Client: The surface to be covered lies on a Sphingomonas PaaI family thioesterase and combines loops, short strands and the end of a helix.

The target sequence is: MILSPSGPRTEGPDEDGFYTTYFEGPSFNGTFGEIRSRVEGSVARVRIATGPGRANPLGALHGGFLLGFLDQAVFVGPATLGRLVMPNWAVTLNFATQFMAPGRADLPLDCVIEVVSETGKLLFLRGQMEQERQALLTFQATLRKIRLGG

My starting minibinder is: MKPEDMSYEEFLKYIEERAPNATKEEAKELLKEMEAFAKKHRVAYFPKKLLALFFELTEKAKQ

Co-folded model of the target and the binder:
Amino acid sequence: MILSPSGPRTEGPDEDGFYTTYFEGPSFNGTFGEIRSRVEGSVARVRIATGPGRANPLGALHGGFLLGFLDQAVFVGPATLGRLVMPNWAVTLNFATQFMAPGRADLPLDCVIEVVSETGKLLFLRGQMEQERQALLTFQATLRKIRLGG
Amino acid sequence: MKPEDMSYEEFLKYIEERAPNATKEEAKELLKEMEAFAKKHRVAYFPKKLLALFFELTEKAKQ
């Protein structure tokens, strides 16, 4: 899983339109492995692998894993849409989420993200996580844009 | 070839070779190229090495 030769980077897109973002080194982000994403019309699909290490004791996807992935997906998704790329960065002002159904640890997990509105300083997002058409979690988020390096 | 059209490995090498001796104006230009590369490749995060070079060039551009 952790095979990145040079640290976090984004590559692609591949022939199916997917970019791959991955993080190297000892970080919380690195524990999530590769994150794949592509443009689908006006939204981004952000995808991550699952597995038993990301399940709760009953075998369903852990809610903490979903939220940890969401925390990264809200940056990867807008970047895939060309709306938030380095050196333009952001901090999260809020997340609001609603868990709707358990997830499966043997299927990929998708976060489908839309930029609803953008101002000079704010980015408003909404979307849902899903597996094979089953909605698992709906969310909205507000990010405050900042520019690294001044 | 425009720097933004390079692969990650090519672009990292391109910046690594130029950053240590960059003048203030060269640093500003390299920062613009890093921005264009990030936009083209949909980069949410600069990799560690490229991020370090970004901050180095940012300091040179302020001098």

Consultant: Every structure and binding effect here is predicted, with no binder made or tested. The starting sequence is our working design, and it has no reliable placement on the target.

Client: Does binding rise after E35K/K39R, in the binder's second helix?

Consultant: No, it is predicted to fall. The edits add positive charge, but neither version docks convincingly, so contacts cannot explain the decline.

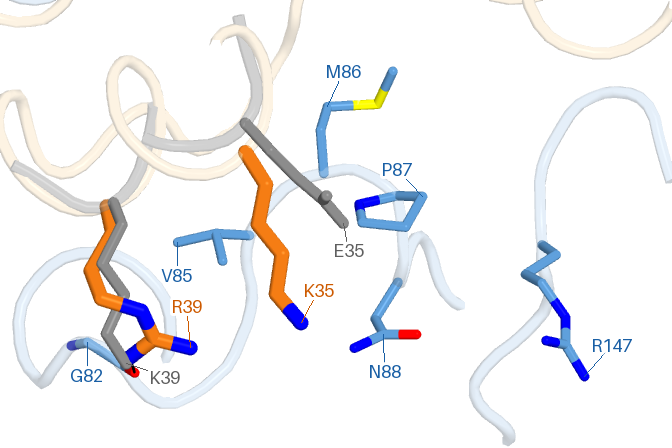
E35K/K39R near target V85, M86, P87 and R147, with old side chains gray, new ones orange and target residues blue. Dashes in these pictures mark polar contacts in a single prediction; a bond that most other predictions lack is treated as absent in the text.

Client: Compared with the working design, does E35Q/R42I improve binding?

Consultant: No, predicted binding declines. Charges disappear from the second helix and the following loop, and the placement stays uncertain.

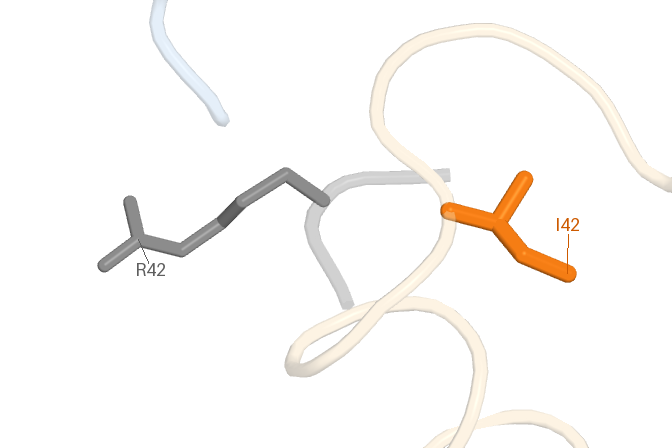
R42I, with the old binder laid onto the new pose and no target residue close enough to draw.

Client: Does K39R/R42G push affinity up or down?

Consultant: Down, in the model. The helix keeps its charge while the loop loses a long side chain, with no dependable interface to interpret.

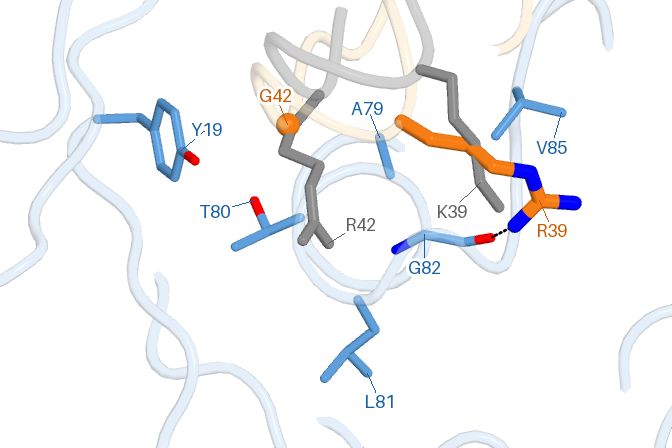
R42G and K39R near target Y19, A79, T80 and V85.

Client: What consequence does P47E/F54E have?

Consultant: Predicted binding becomes weaker. Acids replace a loop proline and a third-helix aromatic, and the binder still finds no clear seat.

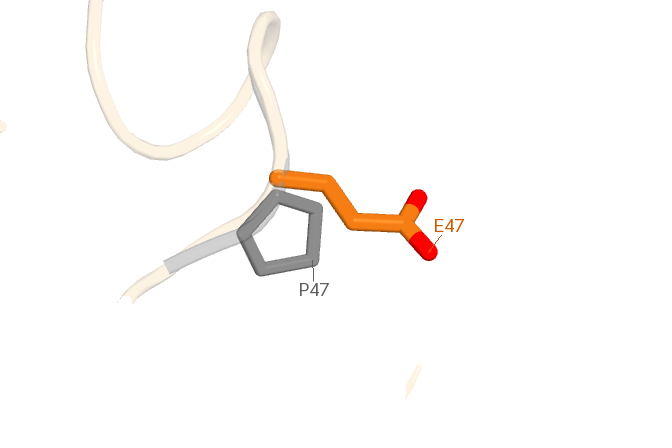
P47E, with the old binder laid onto the new pose and no target residue within drawing range.

Client: What does E9L/E35D/V43I do to binding?

Consultant: It weakens it, by prediction. The first helix loses an acid, the second gets a shorter one and the loop gains bulk, without settling the pose. The starting sequence remains the working design.

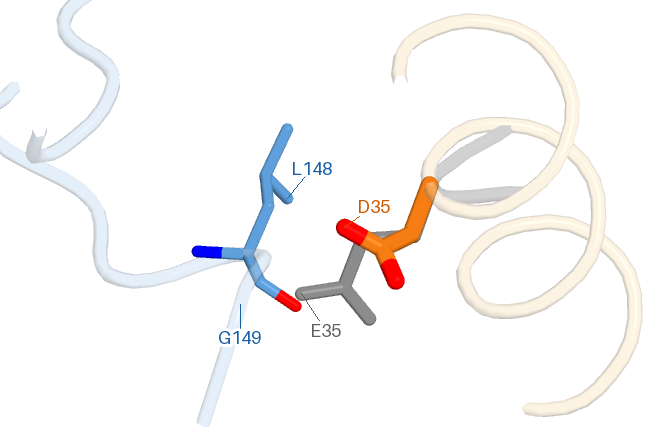
E35D near target L148 and G149, with the old binder laid onto the new pose.

Client: Is H41R/K49E a gain or a loss?

Consultant: A predicted gain, and a credible pose appears. Binder R41, in the second helix, forms a salt bridge with target E11. Binder E49, in the third, rests against target P5 and S6 and hydrogen bonds to S6, including its backbone. Arginine's reach and glutamate's ability to accept hydrogen bonds plausibly both help. Both edits enter the working design.

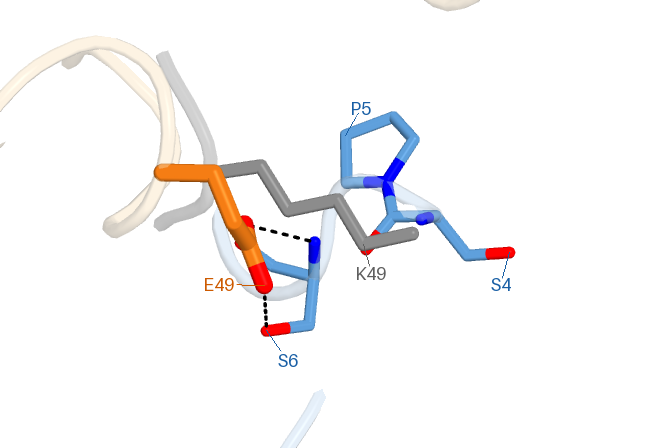
K49E beside target S4, P5 and S6.

Client: Does binding rise after Y8H/F54N?

Consultant: No, it is predicted to fall sharply, and the pose becomes unreliable. In the working design, first-helix Y8 lies along target R9 to E11 and hydrogen bonds to the T10 backbone, while F54 covers target P87 and L148. Smaller, more polar replacements probably cover these surfaces poorly.

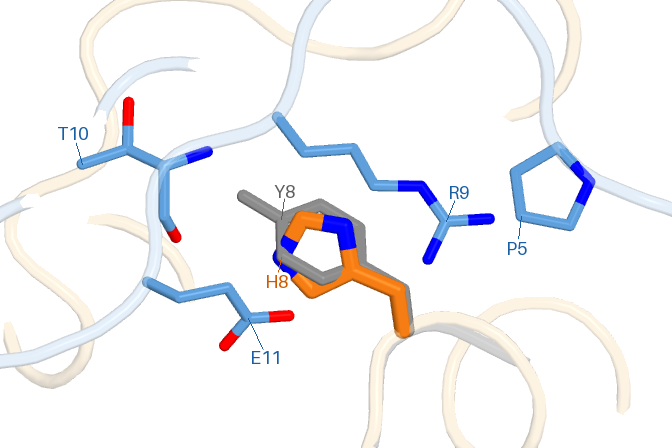
Y8H near target P5, R9, T10 and E11, with the variant laid onto the earlier pose.

Client: Does K39S/A44K improve on the working design?

Consultant: No, modelled binding declines greatly, leaving no trustworthy pose. Binder K39 only grazes target V85, but loop residue A44 faces a largely hydrophobic hollow including target F75, V76, M86 and W89. A long, charged lysine may not fit there, though the edits are not separated.

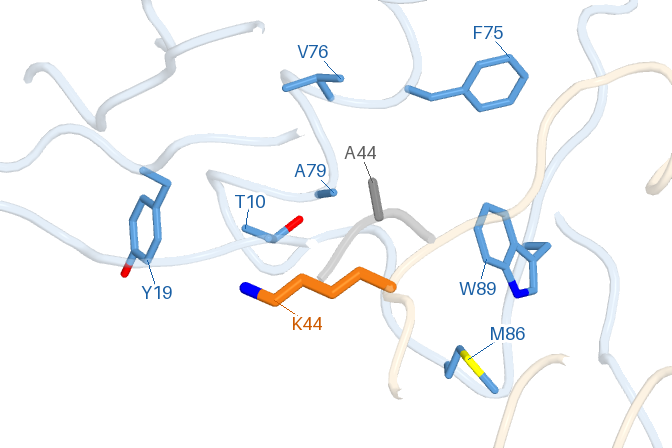
A44K among target F75, V76, A79, M86 and W89.

Client: Does E35Q/F46Q/K48Q move affinity up or down?

Consultant: Far down, by prediction, with the docking now in doubt. Binder E35 otherwise leans on target P87, loop residue F46 on target M86, and third-helix K48 pairs backbones with target S6. Glutamine could keep a backbone bond, so I suspect the lost aromatic contact with methionine more.

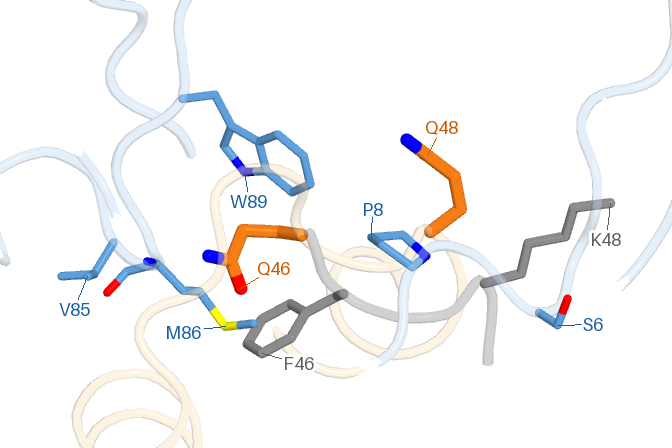
F46Q and K48Q near target S6, P8, M86 and W89.

Client: What follows from A38Y/K40W/E49Q/F55S?

Consultant: Predicted binding becomes much weaker, without a clear pose. Large rings replace second-helix A38, which sits against target M86, and K40, which brushes target Y19. The third helix loses E49's charge beside target S6 and F55's ring over target L148 and G149. Crowding or lost packing could be responsible.

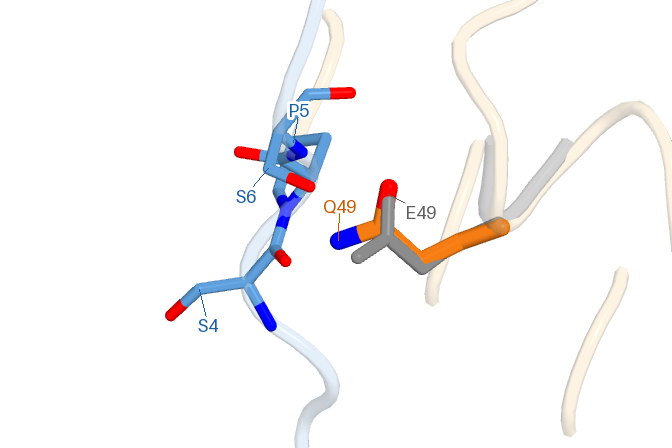
E49Q beside target S4, P5 and S6, with the variant laid onto the earlier pose.

Client: What does L12I/A38I do?

Consultant: It greatly weakens predicted binding and unsettles the pose. First-helix L12 normally touches target P5, and A38 meets target M86. Isoleucine branches near the backbone, which suits helices less well, and position 38 may lack room. The working design still carries only H41R/K49E.

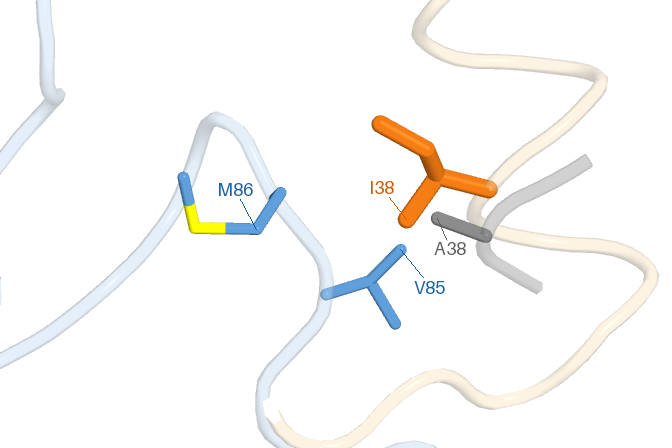
A38I beside target V85 and M86.

Client: Is E9D/Y45L/F46W/E49D a gain or a loss?

Consultant: A gain in the model, so it becomes the working design. Binder D9 keeps the salt bridge to target R9 but leaves P5. In the loop, L45 holds target P8 and W89 while releasing F23, and W46 stays on M86. The shorter D49 loses steady contact. Binder R41, R42 and P47 pick up target T10, G82 and G7, respectively, while other packing on P5 and M86 goes. These mixed changes don't clearly explain the gain.

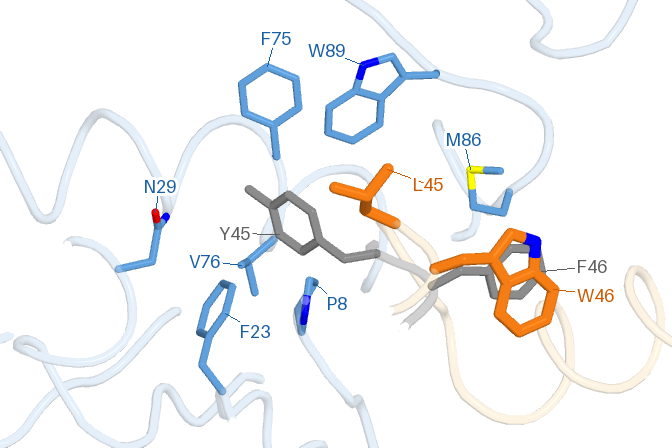
Y45L and F46W near target P8, F23, M86 and W89.

Client: Does binding rise after R41W/A44R/L45S/K62E?

Consultant: No, the prediction falls steeply and the placement is no longer credible. Tryptophan cannot make R41's salt bridge to target E11, serine offers little to target P8 and W89, and arginine brings bulk and charge to A44's hollow. Third-helix K62 only skims target G149, so it seems the lesser suspect.

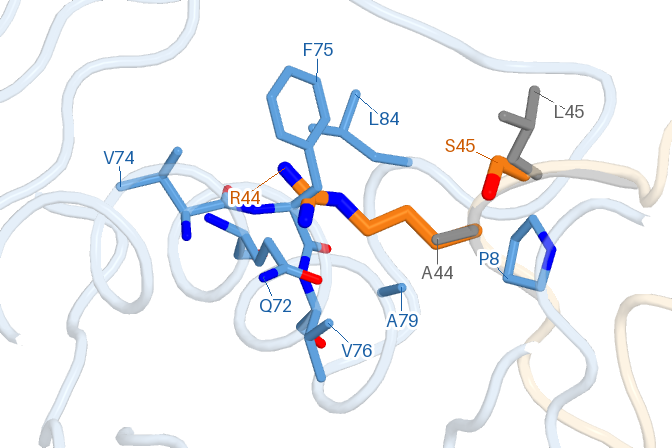
A44R and L45S near target P8, F75, V76 and A79, with the variant laid onto the earlier pose.

Client: Does F11L/D49E/T58S improve on the working design?

Consultant: Yes, predicted binding improves, and all three edits are kept. The longer E49 again reaches target P5 and the S6 backbone. First-helix position 11 has no lasting target contact either way, and third-helix S58 touches target G149 as threonine does. Binder D9 gains a hydrogen bond to target S4 and L12 returns to P5, though Y8 packs less on T10. Glutamate's reach is a plausible cause, but is not isolated.

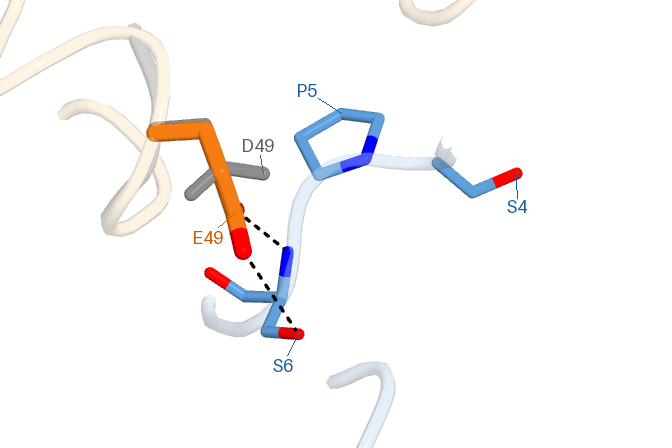
D49E beside target S4, P5 and S6.

Client: Does R42Q/S58G send affinity up or down?

Consultant: Far down, in the model, although the binder stays docked. Binder R42 spans target Y19, A79, T80, G82 and V85, hydrogen bonding to Y19 and the T80 backbone. The shorter glutamine keeps only packing on Y19 and V85. Glycine gives up target G149 and may loosen the helix. Binder A44 gains target W89, but E35 loses P87 and a salt bridge to R147.

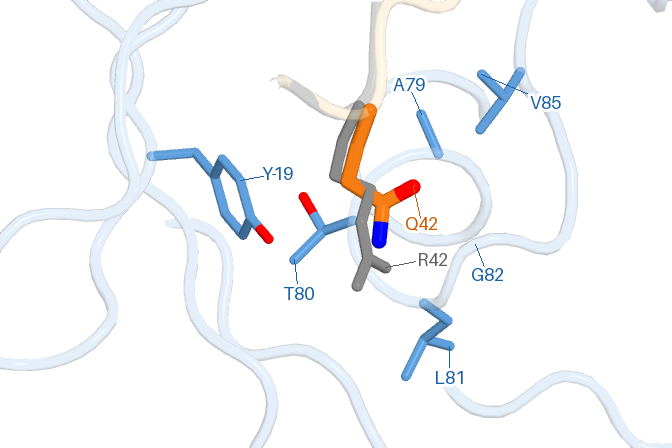
R42Q near target Y19, A79, T80, G82 and V85.

Client: What consequence does K40T/V43W have?

Consultant: Binding is predicted to become much weaker, with no dependable pose. Binder K40 lies only lightly against target G12, P13 and Y19, whereas loop residue V43 pairs backbones with target M86. A bulky tryptophan may obstruct that close approach.

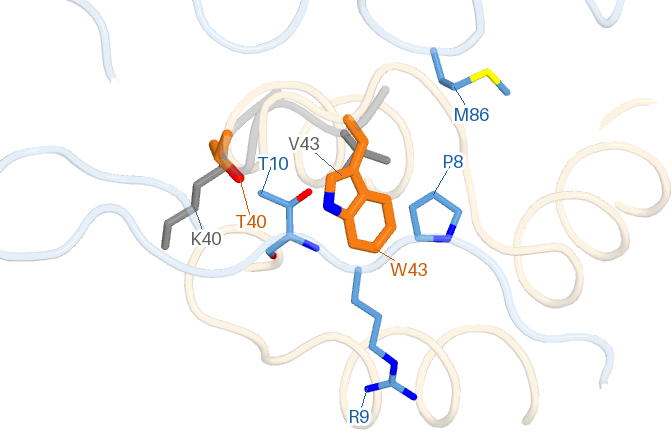
V43W and K40T near target P8, R9, T10 and M86.

Client: What does D9E/W46F do to binding?

Consultant: It strengthens predicted binding, and both edits join the working design. Binder E9 keeps its bonds to target S4 and R9, and its extra length appears to add packing on I2 and P5. F46 covers target M86 as tryptophan does. Binder L51 also reaches M86, while F54 leaves L148 and G149.

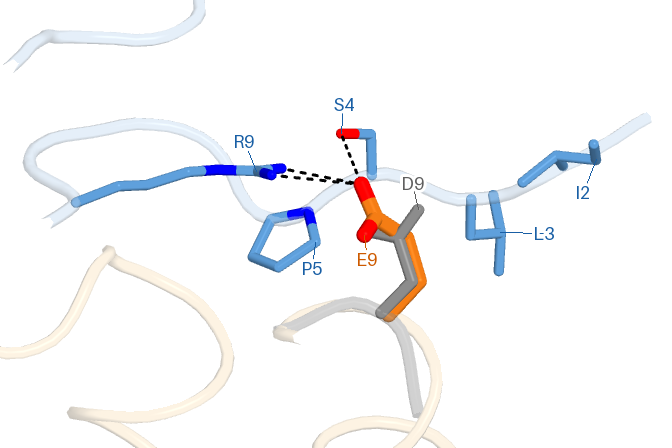
D9E beside target I2, S4, P5 and R9.

Client: Is E49K/F54Y a gain or a loss?

Consultant: A predicted loss, so neither is kept. Binder K49 still touches target P5 but loses the S6 backbone bond, perhaps because lysine cannot accept a hydrogen bond. Y54 covers target M86 and P87 like phenylalanine, and binder E9 slips off target S4 and P5.

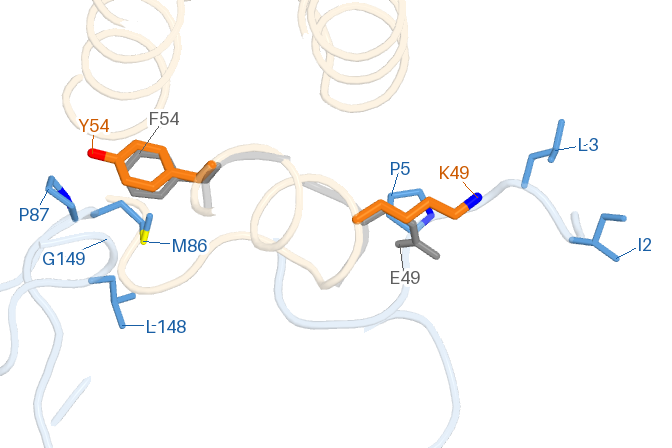
F54Y and E49K near target P5, M86, P87 and L148.

Client: Which design is best overall?

Consultant: The working design, which differs from the start by F11L/H41R/Y45L/K49E/T58S. It has a confident modelled interface and far better predicted binding.

Its sequence is: MKPEDMSYEELLKYIEERAPNATKEEAKELLKEMEAFAKKRRVALFPKELLALFFELSEKAKQ

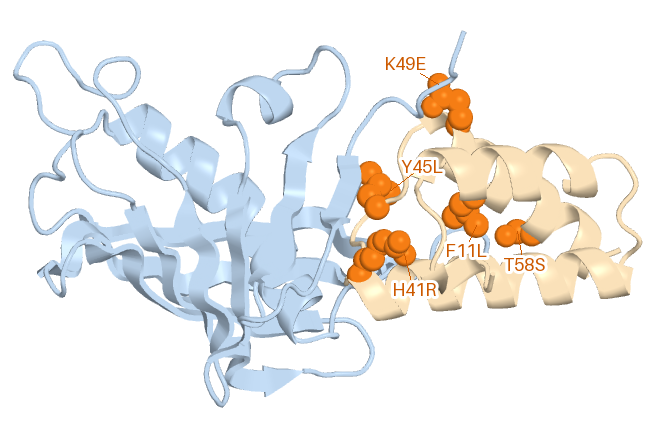
The whole final complex, target pale blue and binder pale orange, with side chains that differ from the start as orange spheres.

Client: What does this target want from a binder?

Consultant: The predictions favor polar partners along its N-terminal stretch: binder Y8 for the T10 backbone, E9 for S4 and R9, R41 for E11, and E49 for S6, though a design can improve without that last contact. They favor R42 reaching the T80 backbone, and backbone pairing from binder 43 and 48 to target M86 and S6.

They also favor hydrophobic cover: binder L12 on P5, L45 on P8 and W89, an aromatic at 46 with L51 and F54 around M86, and F55 on L148. They disfavor bulk at binder 38, 43 and 44, small polar replacements for the aromatics, and shortening R42. Every trial combines edits, so each preference remains an inference.